Designing a minibinder against gamma-glutamylaminecyclotransferase

This site on gamma-glutamylaminecyclotransferase mixes aromatic rings, methionine and proline with glutamates, histidines and arginines, mostly in loops. A binder must cover the greasy parts while accommodating the charges beside them. All structures and binding effects described here are computed predictions, not measurements.

Target sequence: MALVFVYGTLKRGQPNHKVLLDSANGSAAFRGRGRTAEPFPLVIAGEHNIPWLLHLPGRGHRVAGEIYRVDEQMLRFLDDFEGCPHMYQRTVVPVEVLTWEGEGSPGDRVQCFVYSTATSPPEWAHLPHHESYDAEGPHGLRYNPRENR

Starting binder, 64 residues: DELFEEMVKVLREILRERGYDADSYNKKVLAFMIWIDKKKYKEEFKKRGFSGEEFEKFYKELLQ

Here is the predicted structure of the unmutated complex.
């Protein structure tokens, strides 16, 4: 079992959350909400308005997201879903817990896997940096699902 | 190899037509752009006379 921090389309209420709920992919259990302990750029970029976490620690904001406990099968599925290792890379980052569905206190730090990219166009680092992602948020950039591409 | 370099030039042209600053992209960024929309780029290469096999080989070389 491993902890995964999700910040984009995999969050509850977001377009790809369904892949975490599909038992054919493995198991995932919601554990809480948190923010990255270090800042990262979270940008919405490209023709499909995909949220990207750029692997530039120390820049941008402490990004808000959700923490899931996943089994090995789900972790392998997510690696494939995210095009690892070439497109996204899975790294371990400290996440500050804001709410937790278990024993523990807000403010604790937990080590989570996160998917970020170092292979995106360099100019994307200059796009607006977000603290959190909502596909229907005020940024007005509507996500185009993989199914429609 | 001459074919690979020709296909890199073609890919940069396709990307520039779509508004990207493609001249600055290394092989990993080029592969990243294909991955986002692979079906579209495969079709763009077919329009320019490249086979599906040539496209797949090109993509694999970008990834190494």
């Amino acid at each position: 079992m491993a902890l995964v921090f999700v910040y984009g389309t995999l969050k509850r209420g977001q377009p790809n959350h369904k892949v975490l709920l599909d038992s054919a992919n493995g198991s995932a259990a919601f554990r809480g909400r948190g923010r990255t302990a270090e800042p990262f750029p979270l940008v919405i970029a490209g023709e499909h308005n995909i949220p990207w976490l750029l692997h530039l620690p120390g820049r941008g904001h402490r990004v808000a997201g959700e923490i899931y406990r996943v089994d090995e099968q789900m972790l392998r599925f997510l690696d494939d879903f995210e095009g690892c290792p070439h497109m996204y890379q899975r790294t371990v980052v400290p996440v500050e817990v804001l709410t937790w569905e278990g024993e523990g206190s807000p403010g604790d730090r937990v080590q989570c896997f996160v998917y970020s990219t170092a292979t995106s166009p360099p100019e994307w680092a200059h796009l607006p940096h977000h603290e959190s992602y909502d596909a229907e948020g005020p940024h007005g950039l509507r996500y185009n699902p993989r199914e429609n591409r | 190899d001459e074919l690979f370099e020709e296909m890199v030039k073609v890919l940069r042209e396709i990307l520039r037509e779509r508004g990207y600053d493609a001249d600055s992209y290394n092989k990993k960024v080029l592969a990243f752009m294909i991955w986002i929309d692979k079906k579209k780029y495969k079709e763009e290469f077919k329009k320019r006379g490249f086979s599906g096999e040539e496209f797949e080989k090109f993509y694999k070389e970008l990834l190494q």

Each variant is built from the reference, the best design so far, and compared with it. The starting binder is the first reference.

Variant 1. The binder takes phenylalanine in place of Tyr20, glutamine in place of Tyr25 and tyrosine in place of Phe32. Loop residue Tyr20 grazes the target's Gly46 and Glu47, while Tyr25 lies along its Pro121 to Glu123. Phe32, in helix 2, nestles among target residues including Trp52, Met87 and Trp124. Does predicted binding match, exceed or fall short of the reference? Result: It falls far short. No reliable pose emerges, so contacts cannot show which change is responsible.

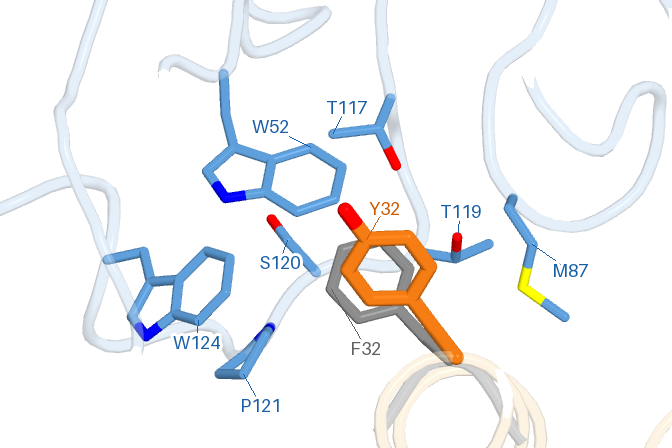
Tyrosine in place of Phe32, overlaid on the earlier pose near the target's Trp52, Met87 and Trp124, with the old side chain gray, the new one orange and target residues blue. Dashes in these pictures mark polar contacts in a single prediction; only those that persist from model to model count as bonds in the text.

Variant 2. Lysine comes in place of Asp21, glutamate in place of Met33 and isoleucine in place of Tyr59. These binder residues respectively sit near the target's like-charged Glu123, rest against its Pro121 and brush its Met87. Would this make the binder better? Result: Probably not; it looks far worse, and the prediction cannot place it with confidence. Putting a charge against the nonpolar proline ring is one possible cost.

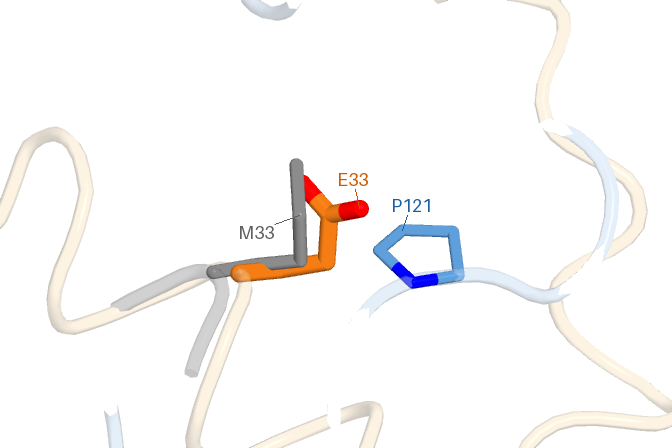
Glutamate in place of Met33, with the target's Pro121.

Variant 3. Helix 2 receives tyrosine in place of Phe32 and leucine in place of Ile36, both of which touch the target's Trp52. Does this strengthen predicted binding? Result: No, it gets much weaker, again without a dependable pose. Tyr32 is shared with variant 1, suggesting that a hydroxyl fits poorly in this greasy patch, though neither variant isolates it.

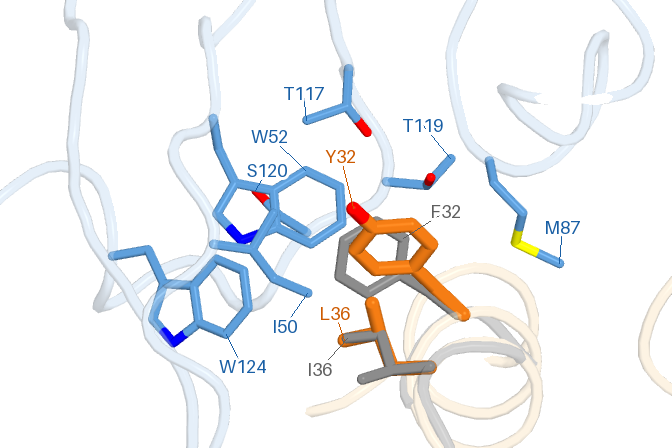
Tyrosine in place of Phe32 and leucine in place of Ile36, overlaid on the earlier pose near the target's Ile50, Trp52 and Met87.

Variant 4. The changes are glycine in place of Asp1, leucine in place of Phe32 and leucine in place of Tyr41. Only Phe32 has steady target contacts, spanning Trp52, Met87, Trp124 and the loop around Ser120. Is the variant predicted to hold on as well as before? Result: Yes, and better; it becomes the reference, with all three changes. Leu32 keeps Trp52, Met87 and Trp124. The binder's Trp35 gains the target's Arg146 and its Ile36 gains Ile50, although Met33 leaves Pro121. A smaller nonpolar side chain may let the helix settle better, but the other changes could contribute.

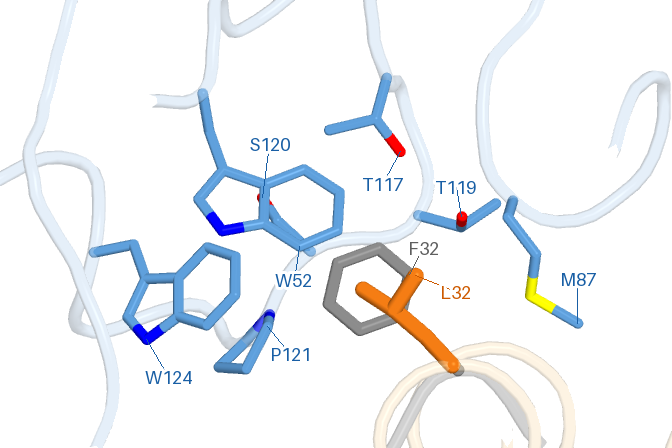
Leucine in place of Phe32, with the target's Trp52, Met87 and Trp124.

Variant 5. Next come glutamate in place of Ser24 and phenylalanine in place of Trp35. Ser24 skims the target's Pro122 and Glu123, while Trp35, in helix 2, contacts its Glu82, Gly83, Met87, Tyr88 and Arg146. Is this favourable for predicted binding? Result: No, strongly unfavourable. Phe35 reaches only Gly83 and Met87, and Glu24 makes no lasting contact. A single ring probably cannot cover what the broad indole does, though the added acid may also hurt.

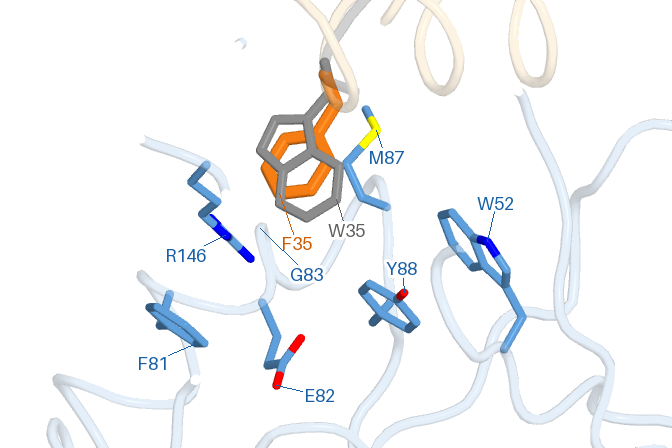
Phenylalanine in place of Trp35, with the target's Glu82, Gly83, Met87, Tyr88 and Arg146.

Variant 6. Two binder loops change, with lysine in place of Asp21 and glutamate in place of Asp37. The aspartates sit near like charges, the target's Glu123 and Glu47 respectively. How does predicted binding compare? Result: It exceeds the reference, and both changes are carried forward. Lys21 rests against Glu123. Glu37, still near Glu47, hydrogen-bonds to the target's His48 and reaches its Arg149. Relieved repulsion and longer reach may both help. Lys21 was also in variant 2, so it probably does not explain that loss alone.

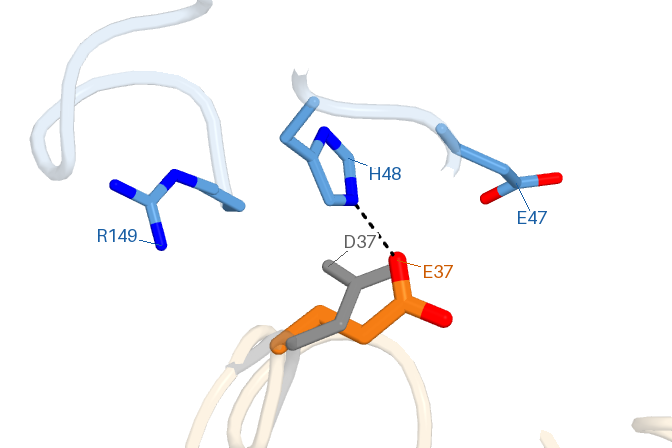
Glutamate in place of Asp37, with the target's Glu47, His48 and Arg149.

Variant 7. The binder takes valine in place of Ile36, tyrosine in place of Glu37 and asparagine in place of Tyr59. On the target, Ile36 now touches His48, Ile50 and Trp52, Glu37 engages His48 and Arg149, and Tyr59, in helix 4, meets Met87. Would this improve the binder? Result: Probably not; it looks worse. Val36 keeps only Trp52, and Asn59 leaves Met87. Tyr37 bonds to the backbone of Glu47 but loses Arg149 and the His48 hydrogen bond. Thinner nonpolar packing plausibly contributes.

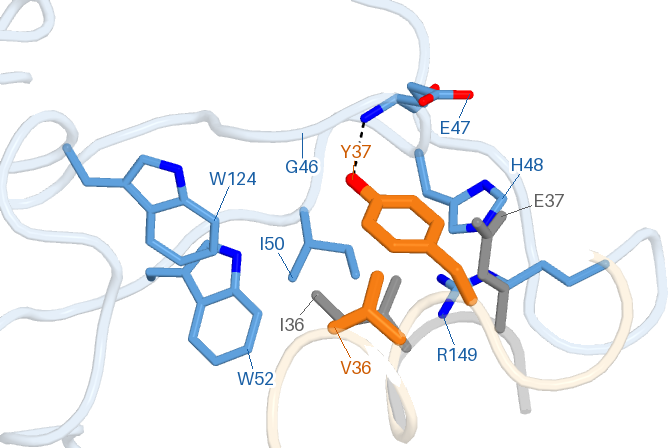
Valine in place of Ile36 and tyrosine in place of Glu37, with the target's Glu47, His48, Ile50 and Trp52.

Variant 8. Alanine comes in place of Met7, a helix 1 residue with no steady target contact, and asparagine in place of Glu37, the partner of the target's His48 and Arg149. Does modelled binding strengthen? Result: No, it stays about the same, and the reference stands. Asn37 loses Arg149 but keeps the His48 hydrogen bond and brings no negative charge near Glu47. These effects may balance.

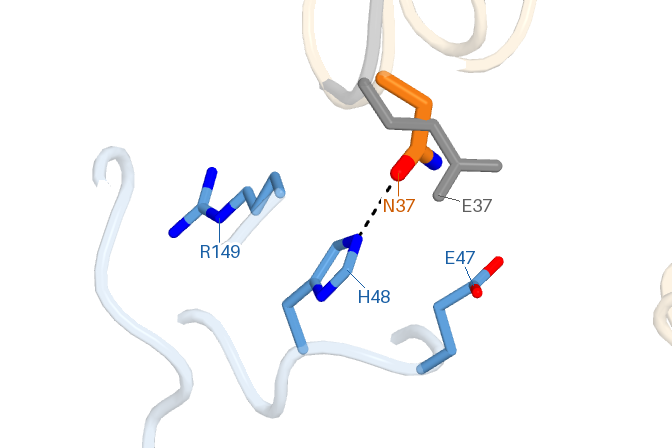
Asparagine in place of Glu37, with the target's Glu47, His48 and Arg149.

Variant 9. The changes are phenylalanine in place of Glu37 and glutamine in place of Lys40. Both old residues touch the target's Arg149, and Lys40, in helix 3, also bonds to the backbone of its Asn148. Is the variant expected to hold on as well? Result: No, far less well. Phe37 lies against the target's Glu47 and His48 but has no hydrogen-bonding group, and Gln40 only grazes them. Losing both polar attachments probably outweighs the ring's packing.

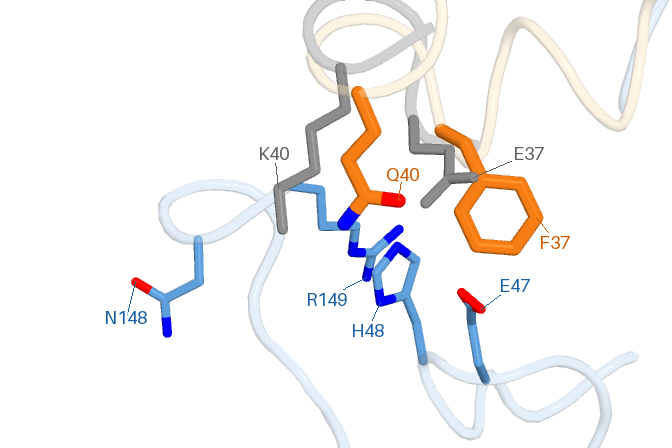
Phenylalanine in place of Glu37 and glutamine in place of Lys40, with the target's Glu47, His48, Asn148 and Arg149.

Variant 10. This has asparagine in place of Lys21, valine in place of Ala31 and aspartate in place of Glu37. The old residues respectively touch the target's Glu123, brush its Met87 and engage its His48 and Arg149. Do the predictions favour these changes? Result: No, they are unfavourable. Val31 gains packing with Met87, but the binder's Tyr59 loses it. Asn21 hardly reaches Glu123, and Asp37 keeps the His48 bond and the repulsion from Glu47 while missing Arg149. Shorter reach may be the cost.

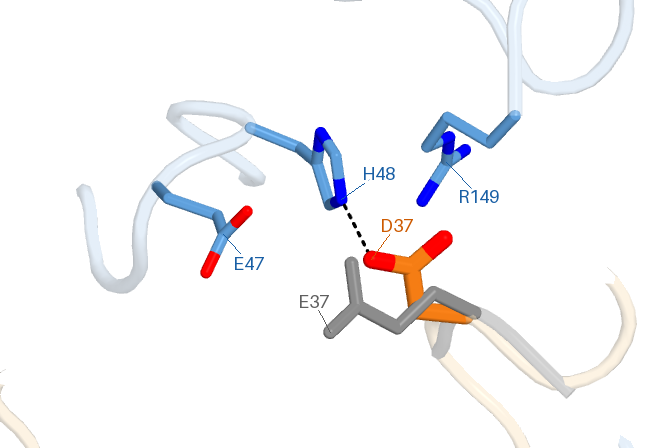
Aspartate in place of Glu37, with the target's Glu47, His48 and Arg149.

Variant 11. The binder takes glycine in place of Tyr25 and glutamine in place of Glu37. Tyr25 covers the target's Pro121 and Pro122 and hydrogen-bonds to its Glu123, while Glu37 bonds to its His48. Is predicted binding retained, exceeded or reduced? Result: It is greatly reduced. Gln37 keeps the His48 bond, but Gly25 has no steady contact. Aromatic rings stack well against prolines, so the missing tyrosine is the likelier cause.

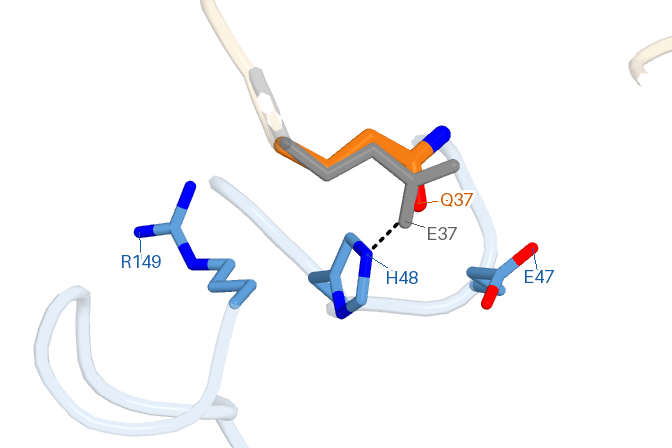
Glutamine in place of Glu37, with the target's Glu47, His48 and Arg149.

Variant 12. Glutamine comes in place of Tyr25, which covers the target's proline pair, and lysine in place of Leu63, which leans on its His86 from helix 4. Would the binder be better? Result: Probably not; it looks worse. It adopts a different pose, with neither new residue in steady contact. Polar chains may be poor substitutes at these packing positions.

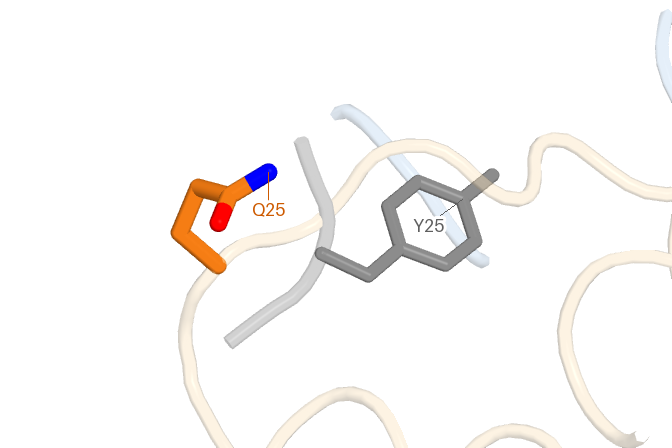
Glutamine in place of Tyr25, with the old binder overlaid on the new pose and no target residue near enough to draw.

Variant 13. The changes are asparagine in place of Arg18, histidine in place of Val29 and glutamine in place of Glu37. Arg18, in helix 1, forms a salt bridge with the target's Glu47, Val29 touches its Ser120 and Pro121, and Glu37 meets its His48 and Arg149. Does predicted binding strengthen? Result: No, it stays about level, so the reference is kept. The salt bridge disappears, but His29 adds a hydrogen bond to the backbone of Ser120, and Gln37 keeps both partners without repelling Glu47. Gains may offset the loss.

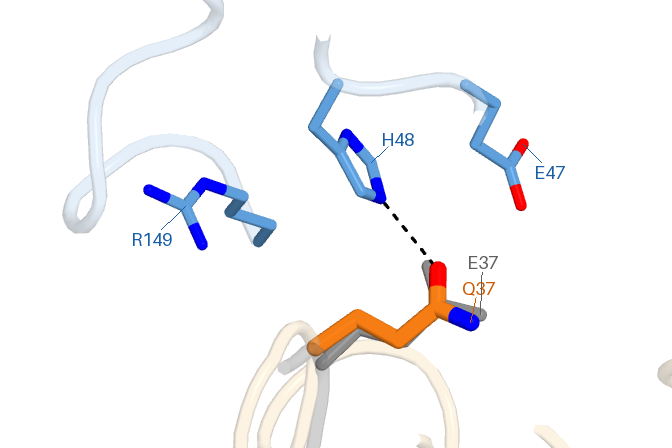
Glutamine in place of Glu37, with the target's Glu47, His48 and Arg149.

Variant 14. Arginine comes in place of Lys21, beside the target's Glu123, and asparagine in place of Glu37, beside its His48 and Arg149. Does the modelled variant hold on as well as before? Result: Yes, about as well, without displacing the reference. Arg21 still touches Glu123, and Asn37 still bonds to His48. Either long, positive side chain seems to suit position 21.

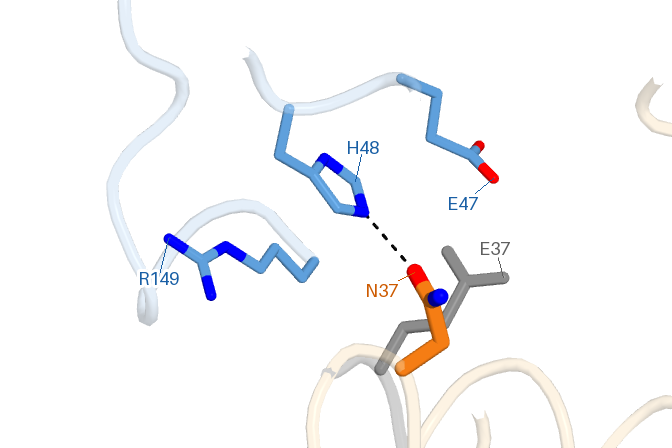
Asparagine in place of Glu37, with the target's Glu47, His48 and Arg149.

Variant 15. Valine comes in place of both Tyr20 and Ala31. Tyr20 lies against the target's Gly46 and Glu47, bonding to the latter's backbone, while Ala31 brushes its Met87. Is this favourable for predicted binding? Result: No, unfavourable. Val31 meets Met87, but Val20 loses steady contact, and the binder's Lys21 leaves the target's Glu123. Valine probably lacks the reach for position 20, although Val31, shared with variant 10, is also suspect.

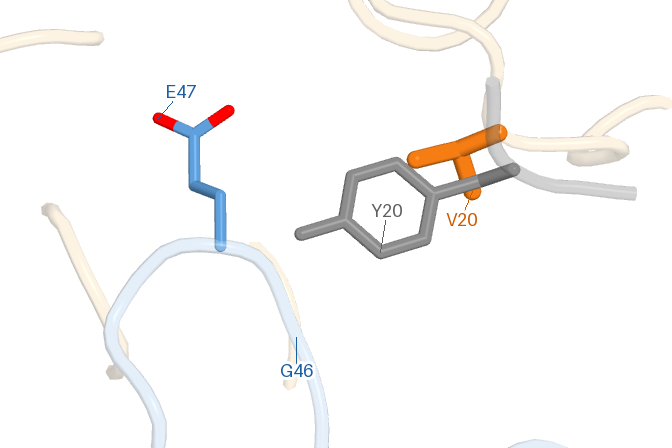
Valine in place of Tyr20, with the target's Gly46 and Glu47.

Variant 16. The binder takes leucine in place of Tyr20, valine in place of Lys21 and arginine in place of Trp35. The old residues respectively contact the target's Gly46 and Glu47, its Glu123, and its patch around Met87, Tyr88 and Arg146. Does predicted binding match, exceed or fall short of the reference? Result: It falls far short, with no trustworthy pose. Arginine would bring a like charge near Arg146 and remove the indole, but the loop changes may share responsibility.

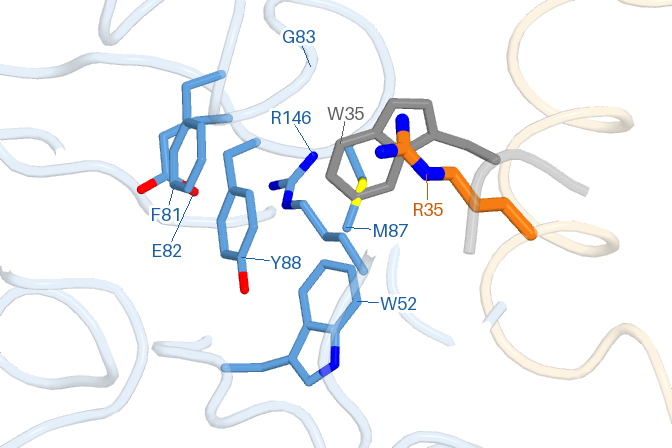
Arginine in place of Trp35, with the target's Glu82, Met87, Tyr88 and Arg146.

The best design is variant 6, which differs from the start by Gly1, Lys21, Leu32, Glu37 and Leu41. It is predicted to bind far better than the start, with a confidently modelled interface.

Final sequence: GELFEEMVKVLREILRERGYKADSYNKKVLALMIWIEKKKLKEEFKKRGFSGEEFEKFYKELLQ

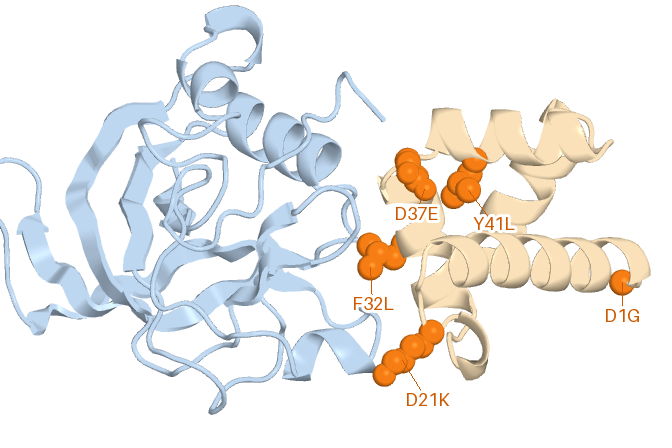
The final complex, with the target pale blue, the binder pale orange and side chains that differ from the start as orange spheres.

For this target, the predictions favour a nonpolar face on binder helix 2: leucine at 32 against the target's Trp52, Met87 and Trp124, tryptophan at 35 spanning its Met87, Tyr88 and Arg146, and isoleucine at 36 against its Ile50 and Trp52. In helix 4, Tyr59 and Leu63 extend the packing to the target's Met87 and His86.

Around that core, they favour tyrosines at binder positions 20 and 25, for the target's Glu47 loop and proline pair. They also favour lysine or arginine at 21 beside the target's Glu123, lysine at 40 by its Asn148 and Arg149, and glutamate or an amide at 37 to hydrogen-bond with its His48. They disfavour tyrosine at 32, aromatic rings at 37, and smaller or more polar replacements at 25, 35 and 36. Because every variant combines changes, each preference for a single position remains an inference.